User: How does this starting nanobody sit on ACR from Gammaproteobacteria?

Target: MNYLLSALFALSFSVVAVEDIQFEKEWIKVGHLELEVELALTTEQRARGLMYRDKVENGMLFIYEEERILSFWMLNTKVPLDIAYIKADWTIEPIQFLYPYDKKGKKSQGPAIGALEMPQGWFKAQGLAAGTKIIRCGKKCD

Starting binder: DVQLVESGGGLVQPGGSLRLSCAASESIISKYHMAWYRQGPGEQRELVAVISPDGFTDYADSVKGRFTISRDNAKNMVYLLMSNLRPEDTAVYYCNRLFAGPWGQGTQVTVSS

Structure prediction before any mutation:
Amino acid sequence: MNYLLSALFALSFSVVAVEDIQFEKEWIKVGHLELEVELALTTEQRARGLMYRDKVENGMLFIYEEERILSFWMLNTKVPLDIAYIKADWTIEPIQFLYPYDKKGKKSQGPAIGALEMPQGWFKAQGLAAGTKIIRCGKKCD
Amino acid sequence: DVQLVESGGGLVQPGGSLRLSCAASESIISKYHMAWYRQGPGEQRELVAVISPDGFTDYADSVKGRFTISRDNAKNMVYLLMSNLRPEDTAVYYCNRLFAGPWGQGTQVTVSS
Repeated sequence: MNYLLSALFALSFSVVAVEDIQFEKEWIKVGHLELEVELALTTEQRARGLMYRDKVENGMLFIYEEERILSFWMLNTKVPLDIAYIKADWTIEPIQFLYPYDKKGKKSQGPAIGALEMPQGWFKAQGLAAGTKIIRCGKKCD
Repeated sequence: DVQLVESGGGLVQPGGSLRLSCAASESIISKYHMAWYRQGPGEQRELVAVISPDGFTDYADSVKGRFTISRDNAKNMVYLLMSNLRPEDTAVYYCNRLFAGPWGQGTQVTVSS
């Protein structure tokens, strides 16, 4: 068949949900650190998140248009993650552990504008805690 | 294997309202993230609204502020309240568990003057 490689199942445009959802990348500062993360901006991107990933190398920044109590879950998500909820002033509070496949929501402590999901232990390894500032840089940080 | 049946569609004028219902054959809805999708003529099916087991909701930008998803776990029902309908909301609407298949028949919503 003309499906080139088994790894390229999307050839025939019989698209599975996983391959229909694309995530753009953006540079951010988290405190003094600069890193490139995937962005979840649309409802489909936010709903998918990091589901079905075998590993997470970049992390993901979730952004909502309005502040509210957020609830994040690990439906179909096997990689252990930490989540940093982001207040409207773009500071982190709190950072919480997300256990693989846990369908119970982990809620933000108060209204949040978004969240940053990183591999488990990443924030602690970088010495980052609640109160850390996040800055969106776009294609590069200054 | 749960059967999900959509109902409540119909013909409505622009600016009108409709309430769609999704009935489950078994009491599984309380455990799952439930979603409404829609598919317009010649278009791919798109996610419109999602509700988590704990009641967290999220919406496509095109319907935010106009549509409200809700659930009644005691009745095994999921609802989509659609307000201020526009011609571009014309589609077959489907209810399902988030990122699951197979799909039911859906319910047709037509918005036209």

Expert: All structures and binding effects here are computed, and none has been tested experimentally. With each chain numbered sequentially, the binder's CDR2 lies against target Y64, R68, L70, S71 and W73, and also reaches T43 and R46. CDR1 meets target W73 and L75, while CDR3 rests on A47, R48 and M51. The framework touches the target helix at T43 and E44.

User: In the binder's CDR3, F99 rests against target A47, R48 and M51. What does F99→L do?

Expert: It is predicted to be strongly deleterious. The mutant has no reliable pose, suggesting that leucine cannot replace the ring's broad packing surface.

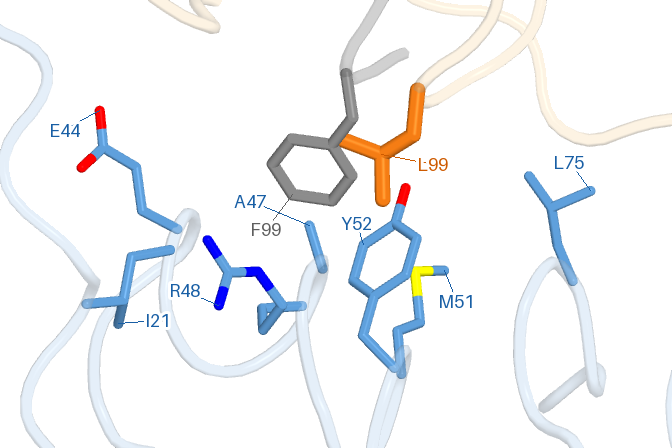
F99→L, with the old side chain gray, the new one orange, and target residues including A47, R48 and M51 blue. Throughout, dashed lines are the polar contacts of just the one model drawn; the description keeps to bonds found in a majority of the models.

User: CDR2's F56 touches target Y64, R68, L70, S71 and W73. What about F56→L?

Expert: The mutant ranks far worse and cannot be placed with confidence. Leucine probably fills too little of this patch.

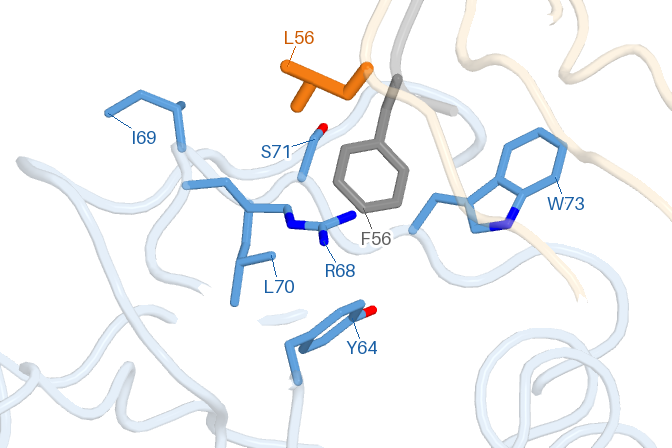
F56→L beside target Y64, R68, L70, S71 and W73.

User: And K31→G in CDR1, where lysine only grazes target K103?

Expert: This is predicted to be neutral, so the starting design remains the template, the best design so far. Glycine grazes the same residue, suggesting that the side chain contributes little.

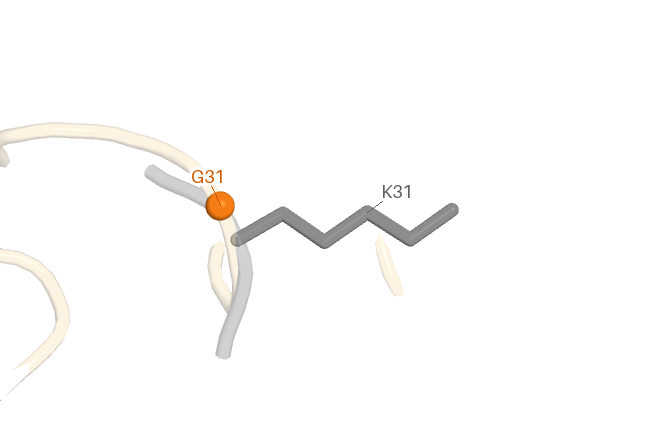
K31→G, with no target residue near enough to show.

User: What if F56, on the target patch around Y64 and R68, takes the substitution F56→K?

Expert: The predicted effect is strongly negative, and no dependable pose emerges. Lysine removes the ring and may also repel target R68.

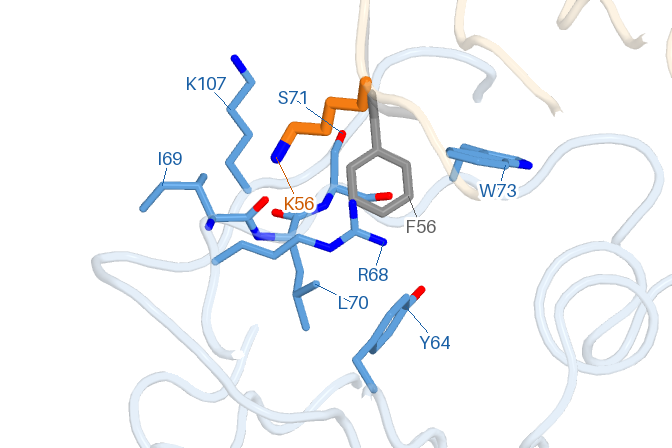
F56→K laid onto the earlier pose, near target Y64, R68 and W73.

User: CDR1's Y32 has no consistent target contact. How does Y32→D fare?

Expert: It is predicted to be beneficial and joins the template. Aspartate forms a salt bridge with target K103, so an otherwise idle position apparently gains a complementary charge.

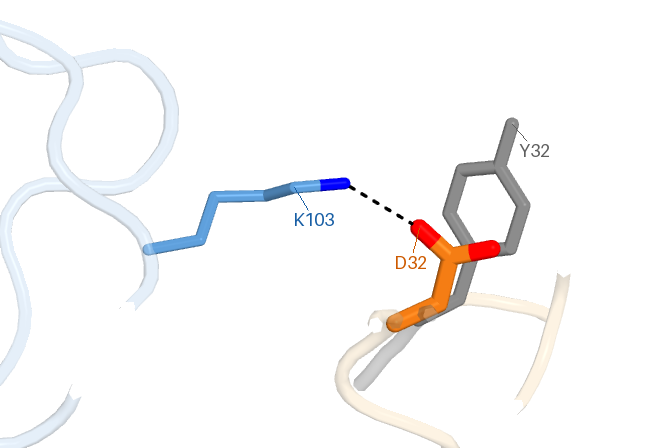
Y32→D beside target K103.

User: With binder D32 present, what does F56→L do at the ring's patch around target Y64 and S71?

Expert: It again ranks far worse. Leucine touches target I69 and S71, while binder H33 and L98 lose target L75, and binder F99 loses target I21. The ring may help seat the other loops.

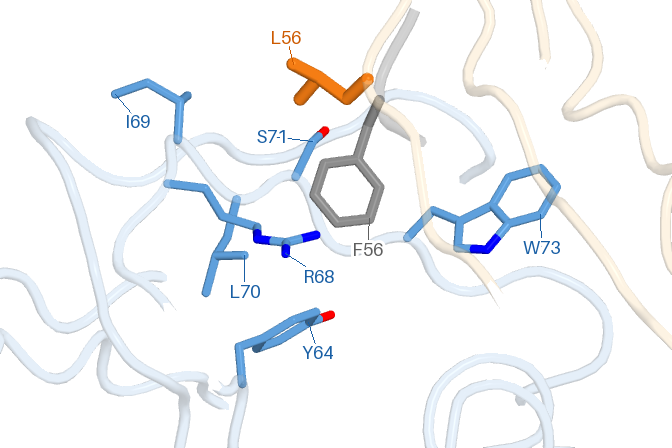
F56→L among target Y64, I69, S71 and W73.

User: CDR2's D54 hydrogen-bonds to target S71. What happens with D54→L?

Expert: That is computed to be highly unfavorable. Leucine merely brushes target K107, and binder F99 loses target I21. The likely cost is the hydrogen bond, which a hydrocarbon side chain cannot make.

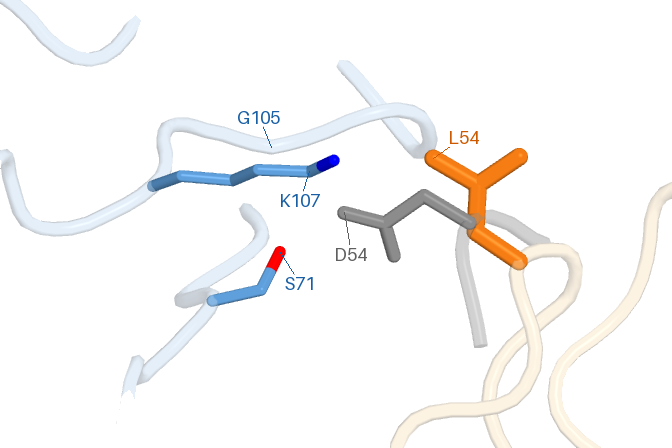
D54→L near target S71, G105 and K107.

User: CDR3's L98 lies against target A47 and L75. How about L98→M?

Expert: The mutant is a poorer predicted binder. Methionine contacts target W73 instead, and binder F99 loses target I21. Leucine's branched shape may fit this surface more closely.

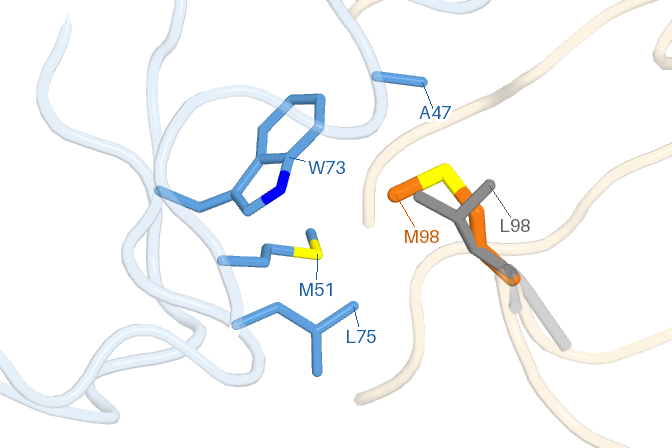
L98→M near target A47, W73 and L75.

User: CDR2's D58 touches target T43 and forms salt bridges with R46 and R68. What follows from D58→S?

Expert: The substitution is predicted to be strongly deleterious, leaving the pose uncertain. Short, uncharged serine cannot keep those salt bridges, which probably anchor the loop.

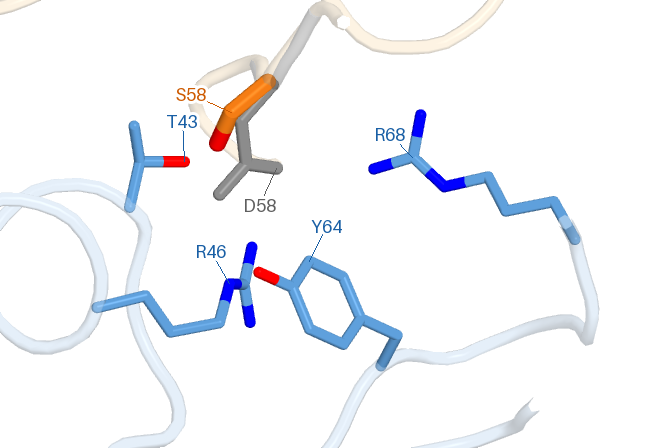
D58→S laid onto the earlier pose, near target T43, R46 and R68.

User: And D58→E, at that same contact with target T43, R46 and R68?

Expert: It ranks far worse. Glutamate keeps the bridge to target R46 and gains packing and a hydrogen bond with Y64, but gives up T43 and R68. Binder F56 also loses target Y64, so the longer acid may intrude on its neighbor.

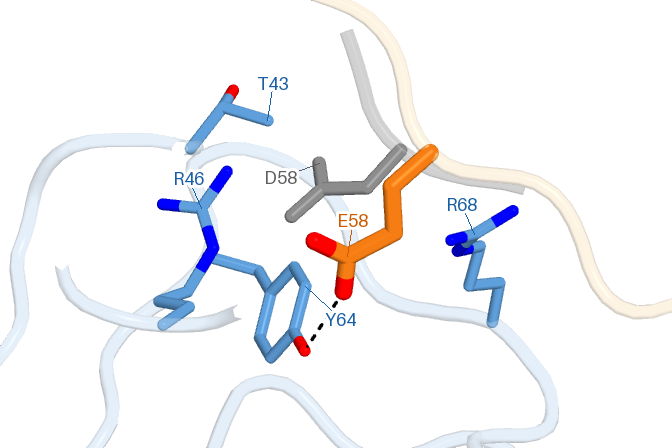
D58→E among target T43, R46, Y64 and R68.

User: CDR2's P53 hardly reaches target K103. What does P53→I give?

Expert: The predicted effect is positive, and this mutant becomes the template. Isoleucine packs against target K103, whose backbone now hydrogen-bonds to binder H33. Target W73 gains contact with binder L98 and loses it with F56. Nonpolar packing along the lysine's carbon chain plausibly helps.

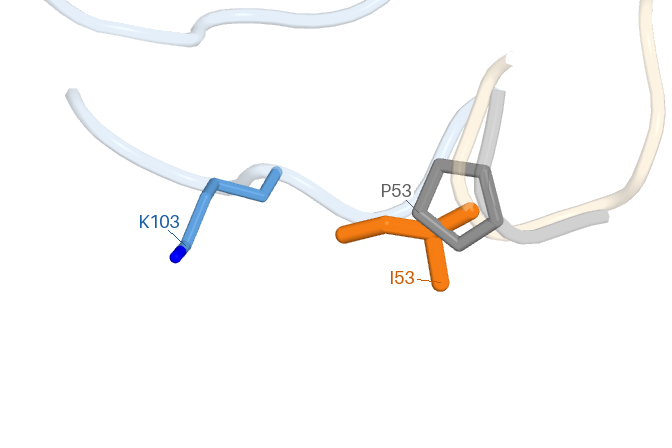
P53→I beside target K103.

User: Binder D58 now touches target T43 and pairs with R46. What about D58→F?

Expert: This is a much poorer predicted binder, with no trustworthy placement. The ring removes the charge and probably crowds the site.

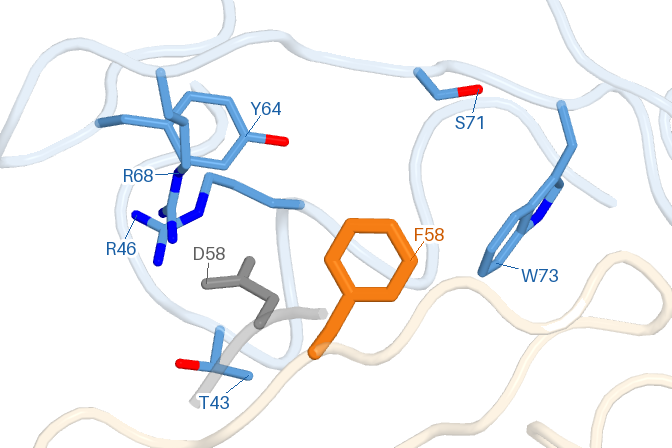
D58→F near target T43, R46, Y64 and R68.

User: Binder L98 now meets target A47, W73 and L75. How does L98→Y compare?

Expert: It is computed to be highly unfavorable. Tyrosine keeps those partners, binder F56 regains target W73, and binder D54 loses its packing against target K107. These contacts do not readily explain so large a penalty.

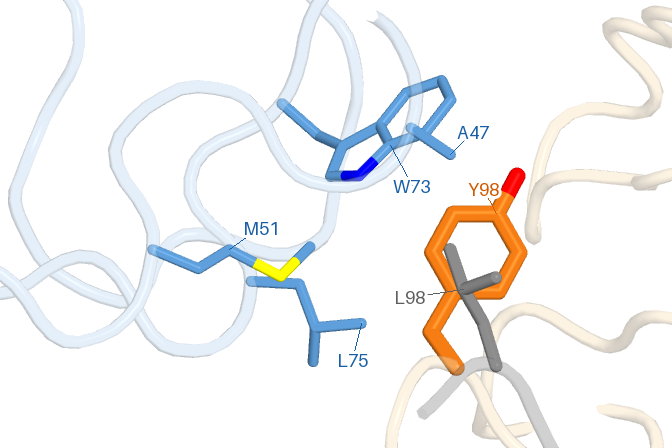
L98→Y near target A47, W73 and L75.

User: What about F99→I, where the ring now contacts target I21, A47, R48 and M51?

Expert: The mutant ranks worse. Isoleucine trades those contacts for target L75. As with leucine, a smaller aliphatic group seems unable to span the patch.

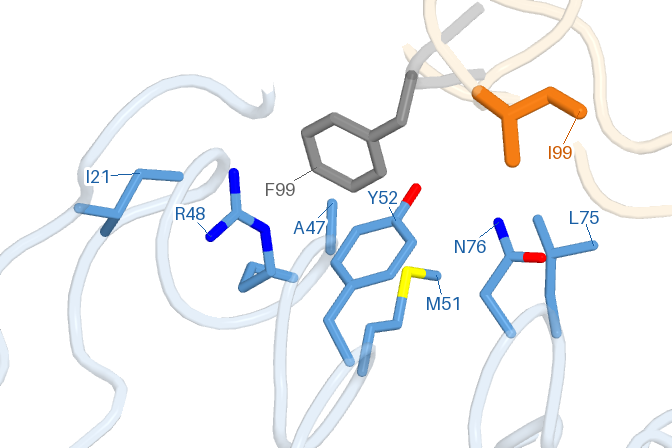
F99→I among target I21, A47, R48, M51 and L75.

User: CDR2's S52 sits against target W73. What is the effect of S52→N?

Expert: It is predicted to be strongly deleterious. Asparagine retains that contact and adds a hydrogen bond to target S71, so the contacts leave the result unexplained. Space may be tight here.

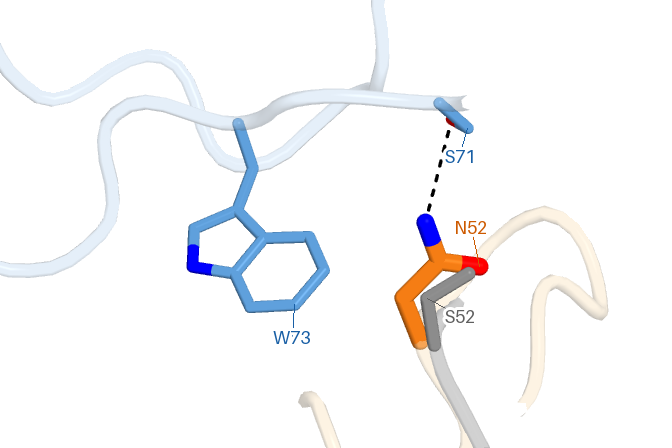
S52→N beside target S71 and W73.

User: CDR1's H33 touches target W73 and L75 and hydrogen-bonds to the K103 backbone. How does H33→I fare?

Expert: It yields a better predicted binder, which becomes the template. Isoleucine loses the hydrogen bond but keeps the packing, and binder V50 now reaches target W73. A better hydrophobic fit probably outweighs the lost bond.

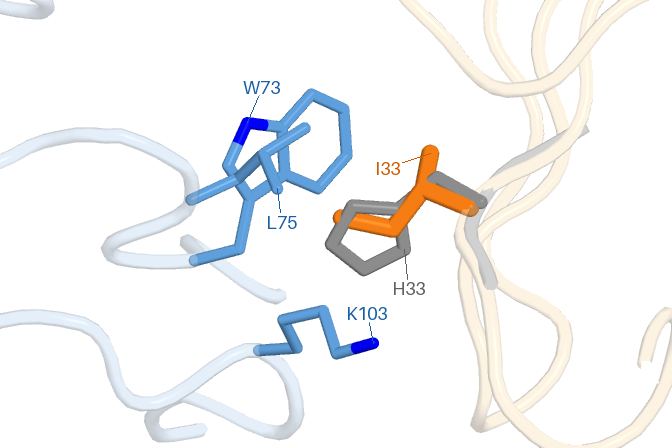
H33→I near target W73, L75 and K103.

User: Binder D54 hydrogen-bonds to target S71 and leans on K107. What does D54→Y do?

Expert: The predicted effect is strongly negative. The binder shifts, and tyrosine lies against target Q120 and G121. As with leucine, losing the short polar link to target S71 is a likely cause.

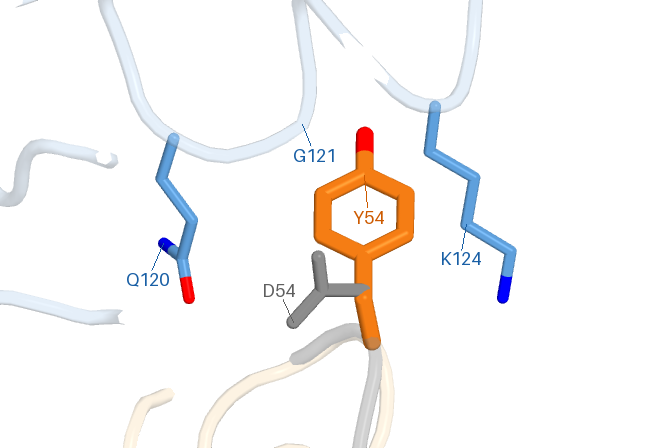
D54→Y with the old binder laid onto the new pose, near target Q120, G121 and K124.

User: Which design is best overall?

Expert: The template carrying Y32→D, P53→I and H33→I ranks far better than the start, and its interface is modeled with confidence.

Final binder: DVQLVESGGGLVQPGGSLRLSCAASESIISKDIMAWYRQGPGEQRELVAVISIDGFTDYADSVKGRFTISRDNAKNMVYLLMSNLRPEDTAVYYCNRLFAGPWGQGTQVTVSS

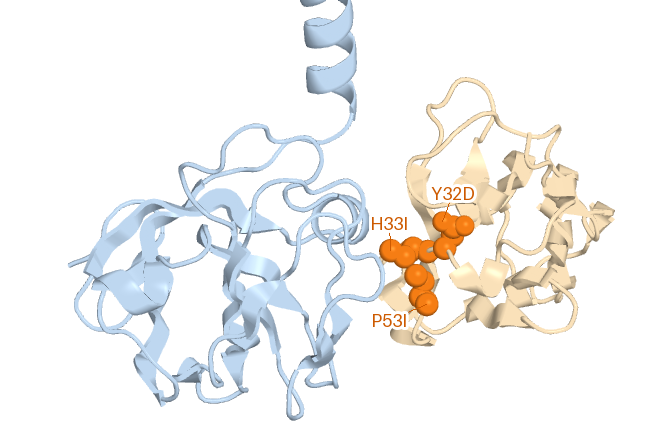
The final complex, with the target pale blue, the binder pale orange and the substituted side chains as orange spheres.

User: What does this target want from a binder?

Expert: The predictions favor phenylalanine at binder positions 56 and 99, covering the target patches around Y64 and A47 respectively. They favor aspartate at 58 for target R46, at 54 for target S71, and at 32 for target K103. Branched nonpolar side chains suit the other key positions: binder I33 and L98 against target W73 and L75, and binder I53 against target K103. Binder position 31 tolerates glycine.

They argue against replacing either ring with an aliphatic side chain, making position 54 hydrophobic, lengthening or neutralizing binder D58, or enlarging binder S52 or L98. Fit appears to matter more than an added hydrogen bond alone.